# Fitting a nanobody to a helix-turn-helix domain

A surface that mixes hydrophobic side chains with arginines poses a chemical problem: a binder must cover the nonpolar groups while leaving nearby charges and amides access to water or a polar partner. A helix-turn-helix DNA-binding domain protein from Ruthgordonvirinae presents such a surface to the nanobody studied here. Every structure and outcome described is a model's prediction, not an experimental finding.

Target sequence: MIETATLRIDYDEVRKAMKRNGIRSVQTLADDWIGVSLSTLNRQLCGREAPTHAVIAGLVSRLGIRYDRLLVLHDDAVPPASSKKTRTVAA

Starting nanobody: QVQLVESGGGLVQPRGSLRLSCAASGFTSSIFLVSWYRQAPGKEREMVSTIYISGGFTNYSDSVKGRFTISRDNAKNTVYLHMNSLKPEDTAVYYCNAETRSSEPWGQGTQVTVSS

This is the structural model for those sequences.
Amino acid sequence: MIETATLRIDYDEVRKAMKRNGIRSVQTLADDWIGVSLSTLNRQLCGREAPTHAVIAGLVSRLGIRYDRLLVLHDDAVPPASSKKTRTVAA
Amino acid sequence: QVQLVESGGGLVQPRGSLRLSCAASGFTSSIFLVSWYRQAPGKEREMVSTIYISGGFTNYSDSVKGRFTISRDNAKNTVYLHMNSLKPEDTAVYYCNAETRSSEPWGQGTQVTVSS
């Protein structure tokens, strides 16, 4: 499953860049800095959706975040936890 | 799995106040943000307010800015919506919703009725 690796956004790096740029809300980031809907940005920031070129480009070019700090390559084909209770402890 | 349970709804007079609670249980460390939505009869569900767990950023819809406050009690895994200066237009079923890495659970809803 190595070919199923996914890119994710490091939200901590985004938060730091928001502070450096005086961006006080994720709504402002979505609307004024990137140009995507808030719901789209939220899904990508939390890792439920793969980051799109538009969001990556906005974060790198407009907020000045380096690619190698922004993106985490997650080579994790973690099987979904079964319905067994043990998966609720996996945190 | 994350479960959400709303409480605190009820009947309130105009210009009154009410505090809603969204208690989270299960794998709560996975929660990225919590939102309140509302749905009045015959209308679409609309976002009311959001709080991001890390960093504490918040958002509000224009219709509630200055009247509602979203907050979080870290010790209780609970998110609150404090509603002030209530209007009949605020009458709706209020739902909490969470964004996690793997799911987007919803609560069952709590009714808020502002008498006219």
């Amino acid at each position: 499953m190595i070919e199923t690796a996914t890119l994710r956004i490091d939200y901590d790096e985004v938060r730091k860049a928001m502070k450096r740029n005086g961006i006080r809300s994720v709504q402002t980031l979505a609307d004024d800095w990137i140009g995507v809907s808030l719901s789209t940005l939220n899904r990508q920031l939390c890792g439920r959706e793969a980051p799109t070129h538009a969001v990556i480009a906005g974060l790198v070019s407009r907020l000045g975040i380096r690619y190698d700090r922004l993106l985490v390559l997650h080579d994790d084909a973690v099987p979904p936890a079964s319905s067994k209770k043990t998966r609720t402890v996996a945190a | 799995q994350v479960q959400l349970v709303e409480s605190g709804g009820g009947l309130v007079q105009p210009r009154g106040s009410l505090r809603l609670s969204c208690a989270a249980s299960g794998f709560t460390s996975s929660i990225f943000l919590v939102s309140w939505y509302r749905q009045a009869p015959g209308k679409e569900r609309e976002m009311v307010s959001t709080i991001y767990i890390s960093g504490g950023f918040t958002n509000y819809s224009d219709s509630v800015k200055g009247r509602f406050t979203i907050s979080r009690d870290n010790a209780k895994n609970t998110v609150y919506l404090h509603m002030n200066s209530l209007k009949p237009e605020d009458t709706a079923v209020y739902y909490c919703n969470a964004e996690t890495r793997s799911s987007e659970p919803w609560g069952q809803g709590t009714q808020v009725t502002v008498s006219s």

Residues are numbered sequentially along each chain, not by an antibody convention. Every replacement is made in the incumbent, the best binder so far.

Initially, the binder's CDR1 places Phe32 against target Tyr11, Leu45 and Cys46, and Leu33 against target Asn42. Its CDR2 contributes Tyr52, Ser54 and Phe57, while CDR3 reaches target Arg8, Cys46 and Arg48.

## Polar positions in CDR2 and CDR3

Here p.Ser54Gln and p.Ser102Gln are examined together. Binder Ser54 rests against target Tyr11, and binder Ser102 makes a backbone hydrogen bond with target Arg48. Predicted binding is enhanced by the pair, and this mutant becomes the incumbent. Gln54 stays against Tyr11, Gln102 only grazes Arg48, and binder Arg101 gains contact with target Gly47. The longer glutamine may cover the tyrosine better, but neither replacement can be credited alone.

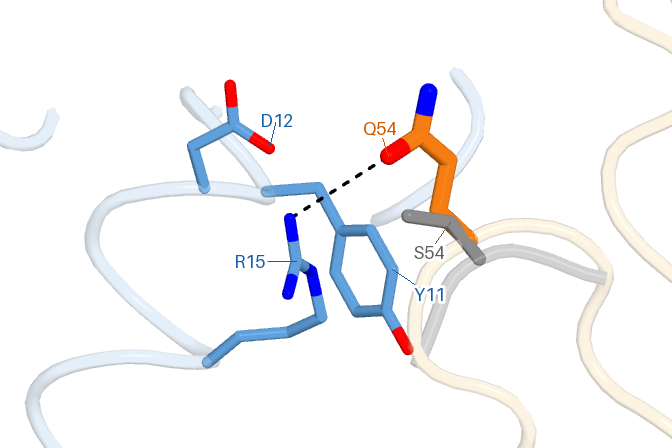
The p.Ser54Gln site, with the old side chain gray, the new one orange, and target Tyr11, Asp12 and Arg15 blue. Only one of the repeated predictions is pictured each time, with dashes for its possible hydrogen bonds; the text follows the consensus of the predictions, so the two can differ.

The replacement p.Arg101Tyr removes a binder arginine that touches target Gly47 and lies against the like-charged target Arg8. Its predicted consequence is weakened binding, so the incumbent stands. Tyr101 leaves both partners for target Pro80. The lost packing may be worth more than any relief from repulsion.

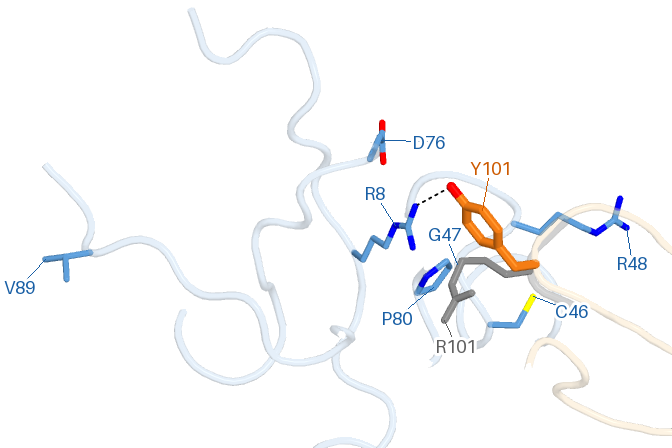
The p.Arg101Tyr site, with target residues including Arg8, Gly47 and Pro80.

## Side chains of CDR2 and CDR1

In p.Tyr52Gln, an amide replaces a binder tyrosine that contacts target Val26 and Asn42 and hydrogen-bonds to the latter. Here is what this does to the binder: it sharply lowers predicted affinity. The mutant has no reliably modelled placement and is set aside. Glutamine can form hydrogen bonds, but probably cannot reproduce a rigid ring with a polar group at its tip.

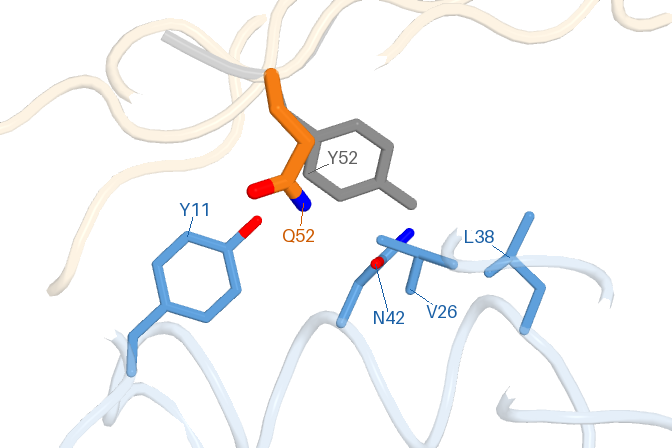
The p.Tyr52Gln mutant laid onto the incumbent's pose, beside target Tyr11, Val26, Leu38 and Asn42.

Here p.Phe27Val is examined, at a binder CDR1 position with no persistent target contact. Predicted binding is essentially unaffected, and the incumbent is kept. Valine makes no lasting contact either, which probably explains why the smaller side chain matters so little.

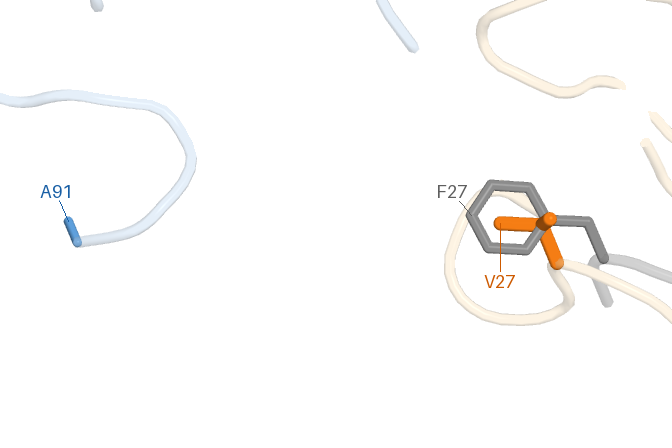
The p.Phe27Val site, with target Ala91.

The replacement p.Phe57Leu trims a binder side chain that spans target Arg15, Met18, Arg24 and Val26. The predicted consequence is strengthened binding, and Leu57 joins the two glutamines in the incumbent. Leucine retains only Arg15 and Met18, so the extent of contact does not explain the gain. A branched aliphatic group may simply fit more comfortably against methionine and the hydrocarbon stem of arginine.

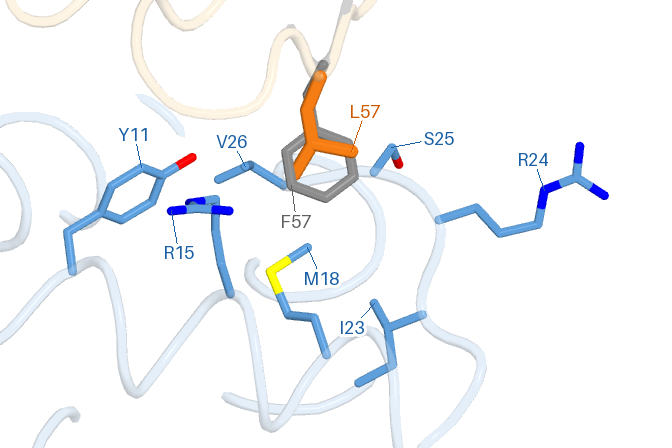
The p.Phe57Leu site, with target residues including Arg15, Met18, Arg24 and Val26.

In p.Gly55Arg, a long cationic residue replaces a binder glycine that just brushes target Arg15. What this does to the binder is lower its predicted affinity greatly, and glycine stays. No dependable binding geometry emerges. The turn may need glycine's small size or backbone freedom, and repulsion from Arg15 could add to the cost.

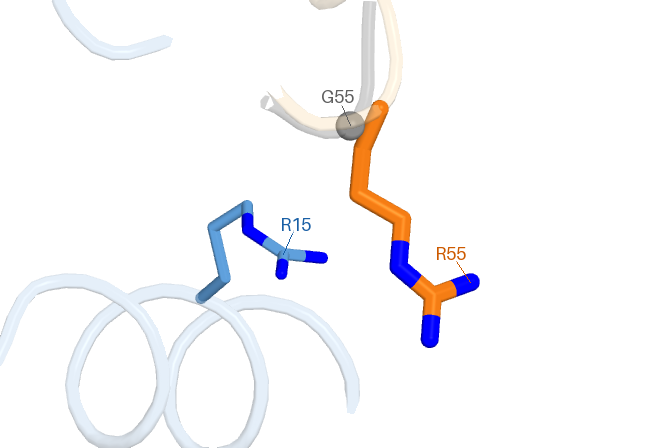
The p.Gly55Arg mutant laid onto the incumbent's pose, beside target Arg15.

Here p.Phe27Glu is examined, putting a charge where the binder's phenylalanine has no regular target partner. Computed binding is about the same, and the replacement is not adopted. Like valine, glutamate does not engage the target, suggesting that this position lies outside the working interface.

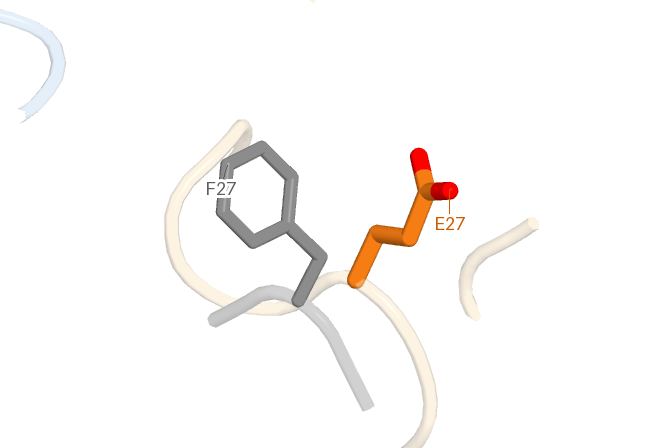
The p.Phe27Glu site, with no target residue near enough to draw.

The replacement p.Gly55Ser adds a small polar side chain where the binder's glycine skims target Arg15. Its predicted consequence is greatly weakened binding, leaving the incumbent in place. Ser55 touches target Tyr11 and Arg15 and hydrogen-bonds to Tyr11, but binder Gln54 loses its own packing against that ring. Even a small side chain seems to disturb the loop by more than a new hydrogen bond repays.

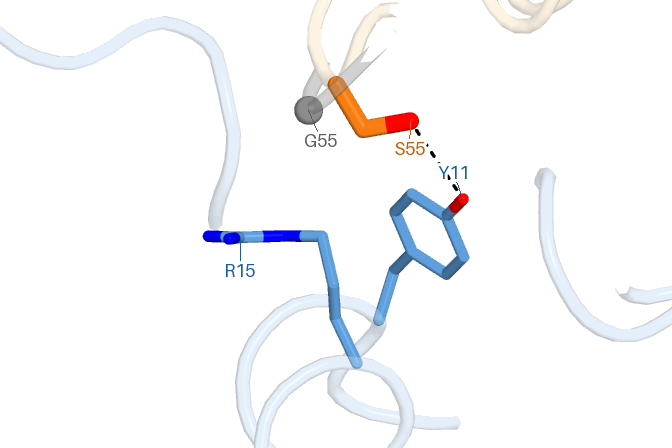
The p.Gly55Ser site, with target Tyr11 and Arg15.

In p.Tyr52Asn, a short amide replaces the binder tyrosine that lies against target Val26 and bonds to target Asn42. Here is what it does: it lowers expected affinity steeply, so Tyr52 is retained. The mutant cannot be placed with confidence. Asparagine, like glutamine, presumably lacks the shape and reach to serve both partners.

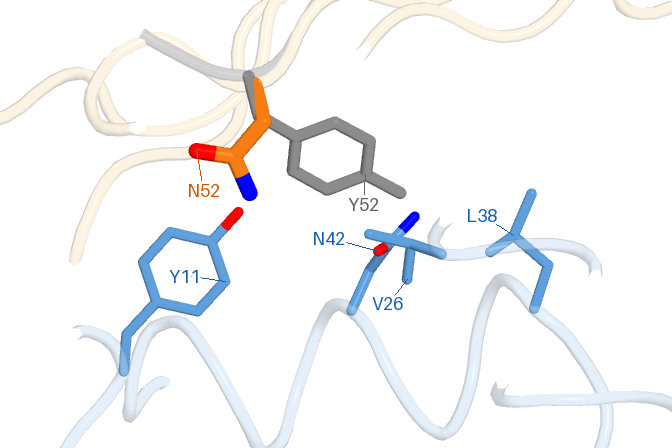
The p.Tyr52Asn mutant laid onto the incumbent's pose, beside target Tyr11, Val26, Leu38 and Asn42.

Here p.Tyr52Gly and p.Asn59Asp are examined together. Binder Tyr52 engages target Val26 and Asn42, while binder Asn59 lightly touches target Ser25, Val26, Gln27 and Leu38. Predicted binding is severely diminished, and neither replacement is kept. No convincing complex is modelled. Given the other mutants at position 52, losing tyrosine could suffice, and the effect of aspartate remains unknown.

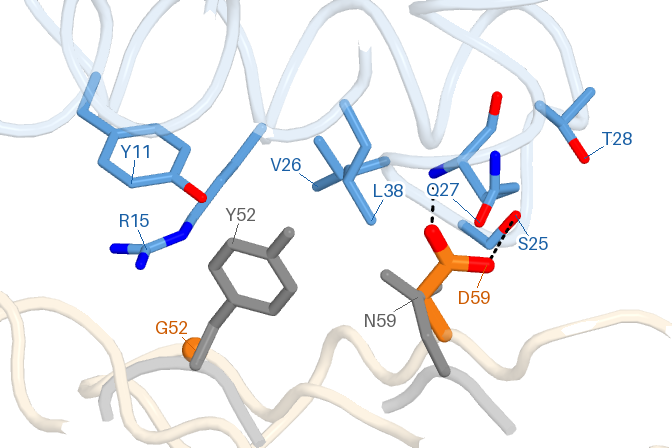
The p.Asn59Asp and p.Tyr52Gly sites, with target residues including Ser25, Val26, Gln27 and Leu38.

The replacement p.Phe32Trp enlarges the binder ring seated among target Tyr11, Leu45 and Cys46. The computed consequence is much weaker binding, so Phe32 remains. Tryptophan touches the same residues, and binder Asn59 even gains hydrogen bonds to the backbone of target Val26 and Gln27. These contacts do not explain the loss, although the larger indole may fit this hydrophobic patch only with strain.

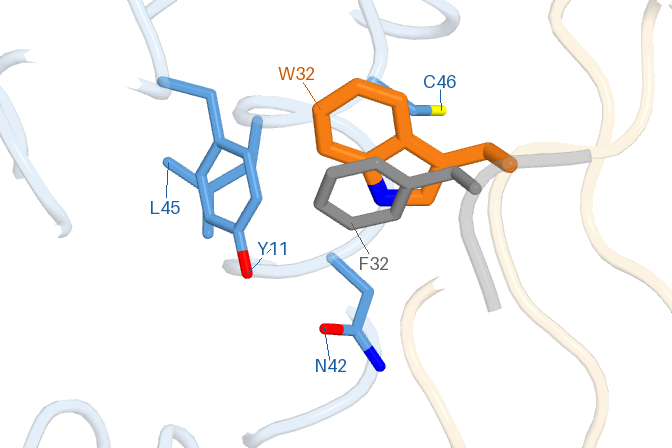
The p.Phe32Trp site, with target Tyr11, Asn42, Leu45 and Cys46.

In p.Leu33Phe, an aromatic residue replaces the binder leucine resting on target Asn42. What this does to the binder is lower its predicted affinity drastically, and Leu33 is kept. The mutant's position on the target is uncertain. A rigid ring might crowd Asn42, which binder Tyr52 also contacts.

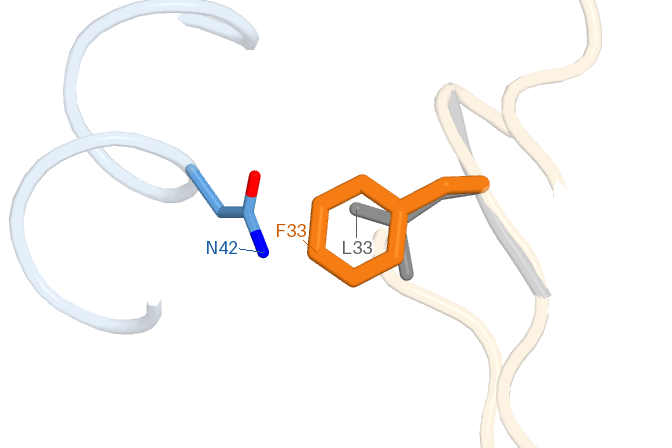
The p.Leu33Phe mutant laid onto the incumbent's pose, beside target Asn42.

Here p.Gly55Leu is examined, adding hydrophobic bulk where the binder's glycine has only glancing contact with target Arg15. Modelled binding is greatly diminished by it, and the incumbent stands. Leu55 meets target Val14 and Arg15, but the binder shifts on the target. Charged, polar and nonpolar replacements are all costly here, which points to a need for glycine's size or backbone conformation.

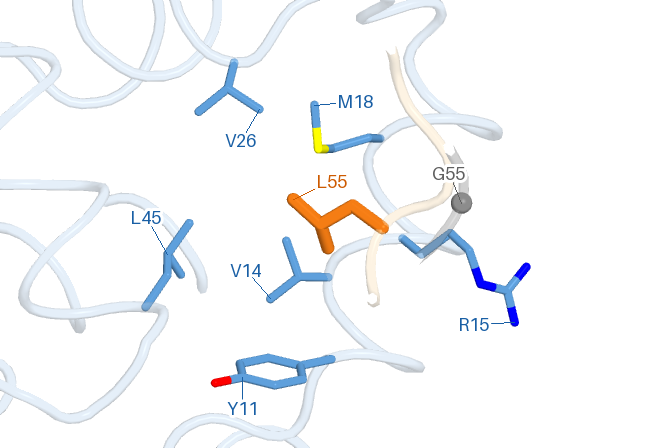
The p.Gly55Leu site, with target residues including Tyr11, Val14, Arg15 and Met18.

The replacement p.Tyr52Phe removes only the hydroxyl from the binder residue that contacts target Val26 and hydrogen-bonds to target Asn42. Its predicted consequence is far weaker binding, so tyrosine stays. Although the ring survives, no trustworthy arrangement is found. The hydroxyl therefore appears crucial, probably through its bond to Asn42, with the ring holding it where neither amide can substitute.

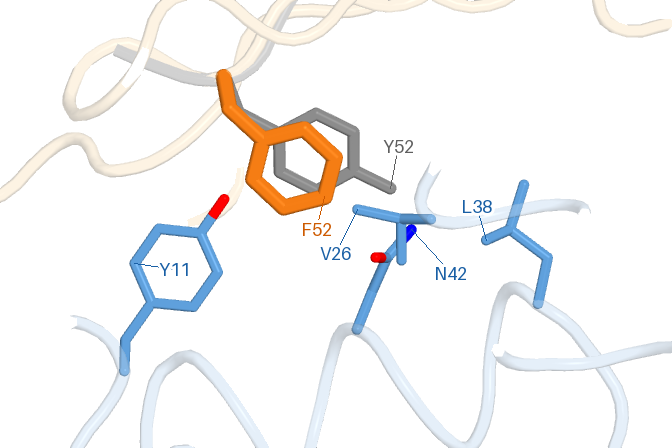
The p.Tyr52Phe mutant laid onto the incumbent's pose, beside target Tyr11, Val26, Leu38 and Asn42.

## Around target Arg15 and Arg48

The next mutant combines p.Leu57Tyr and p.Glu99Arg. Binder Leu57 lies against target Arg15 and Met18, while binder Glu99 touches target Cys46 and forms a salt bridge with target Arg48. Here is what the pair does: it lowers predicted affinity greatly, and neither replacement is carried forward.

The binder adopts a different pose. Its Tyr57 meets target Leu7, His53, Ile56 and Leu71 and hydrogen-bonds to the backbone of target Pro51. Its Arg99 bonds to the backbone of target Asp68, near the like-charged target Arg69. Charge reversal opposite Arg48 could disfavor the original site, as could added bulk at position 57, but the effects cannot be separated.

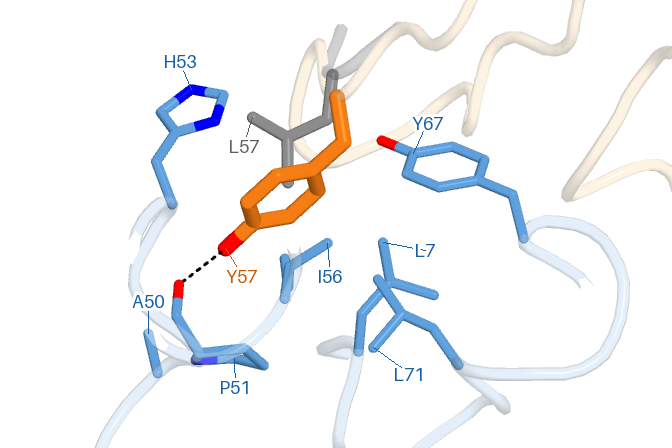
The p.Leu57Tyr site with the old binder laid onto the new pose, among target residues including Leu7, Pro51, His53, Ile56 and Leu71.

Here p.Glu104Gln is examined, neutralizing a binder glutamate that forms a salt bridge with target Arg48 in the incumbent. Predicted binding is enhanced by it, and the mutant becomes the incumbent. Gln104 only brushes Arg48, while binder Asn59 gains a hydrogen bond to the backbone of target Gln27. Because binder Glu99 still pairs with Arg48, a second carboxylate may not repay the cost of shedding water, and neutralizing it may let the binder settle better elsewhere.

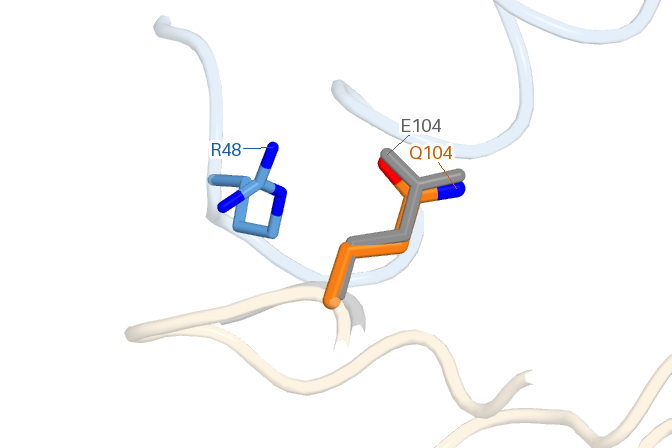
The p.Glu104Gln site, with target Arg48.

## The interface as a whole

The best design carries p.Ser54Gln, p.Phe57Leu, p.Ser102Gln and p.Glu104Gln, and is predicted to bind far better than the starting nanobody. In its modelled complex, binder Gln54 also hydrogen-bonds to target Asp12, and binder Tyr52 also touches target Tyr11.

Final sequence: QVQLVESGGGLVQPRGSLRLSCAASGFTSSIFLVSWYRQAPGKEREMVSTIYIQGGLTNYSDSVKGRFTISRDNAKNTVYLHMNSLKPEDTAVYYCNAETRQSQPWGQGTQVTVSS

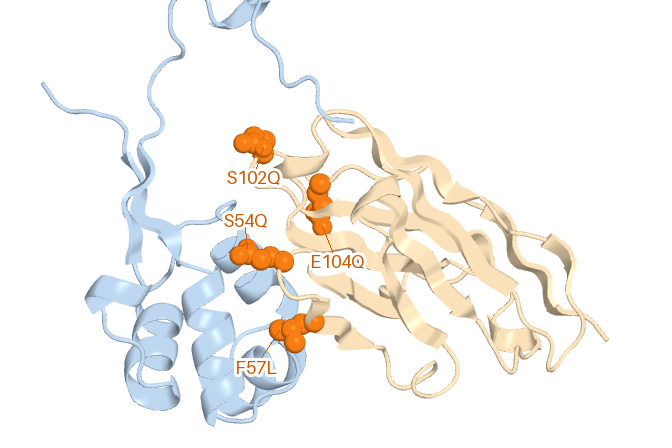
The whole final complex, with the target pale blue, the binder pale orange, and side chains that differ from the start as orange spheres.

The predictions favor a binder with closely sized hydrophobic groups: Phe32 against target Tyr11, Leu45 and Cys46, Leu33 against target Asn42, and Leu57 against target Arg15 and Met18. In CDR2 they also favor glycine at 55 and tyrosine at 52, with its hydroxyl available to target Asn42.

Around this core, they favor binder Arg101 over tyrosine despite the nearby target Arg8, and a single acidic partner for target Arg48, with binder Glu99 retained and position 104 neutral. Glutamines at binder positions 54 and 102 are supported as a pair, while position 27 appears indifferent to the replacements tried.

The changes to avoid in the binder are larger rings at 32 or 33, a side chain at 55, loss of tyrosine at 52, and Tyr57 combined with Arg99. On this surface, predicted binding appears to depend more on fit than on added contacts.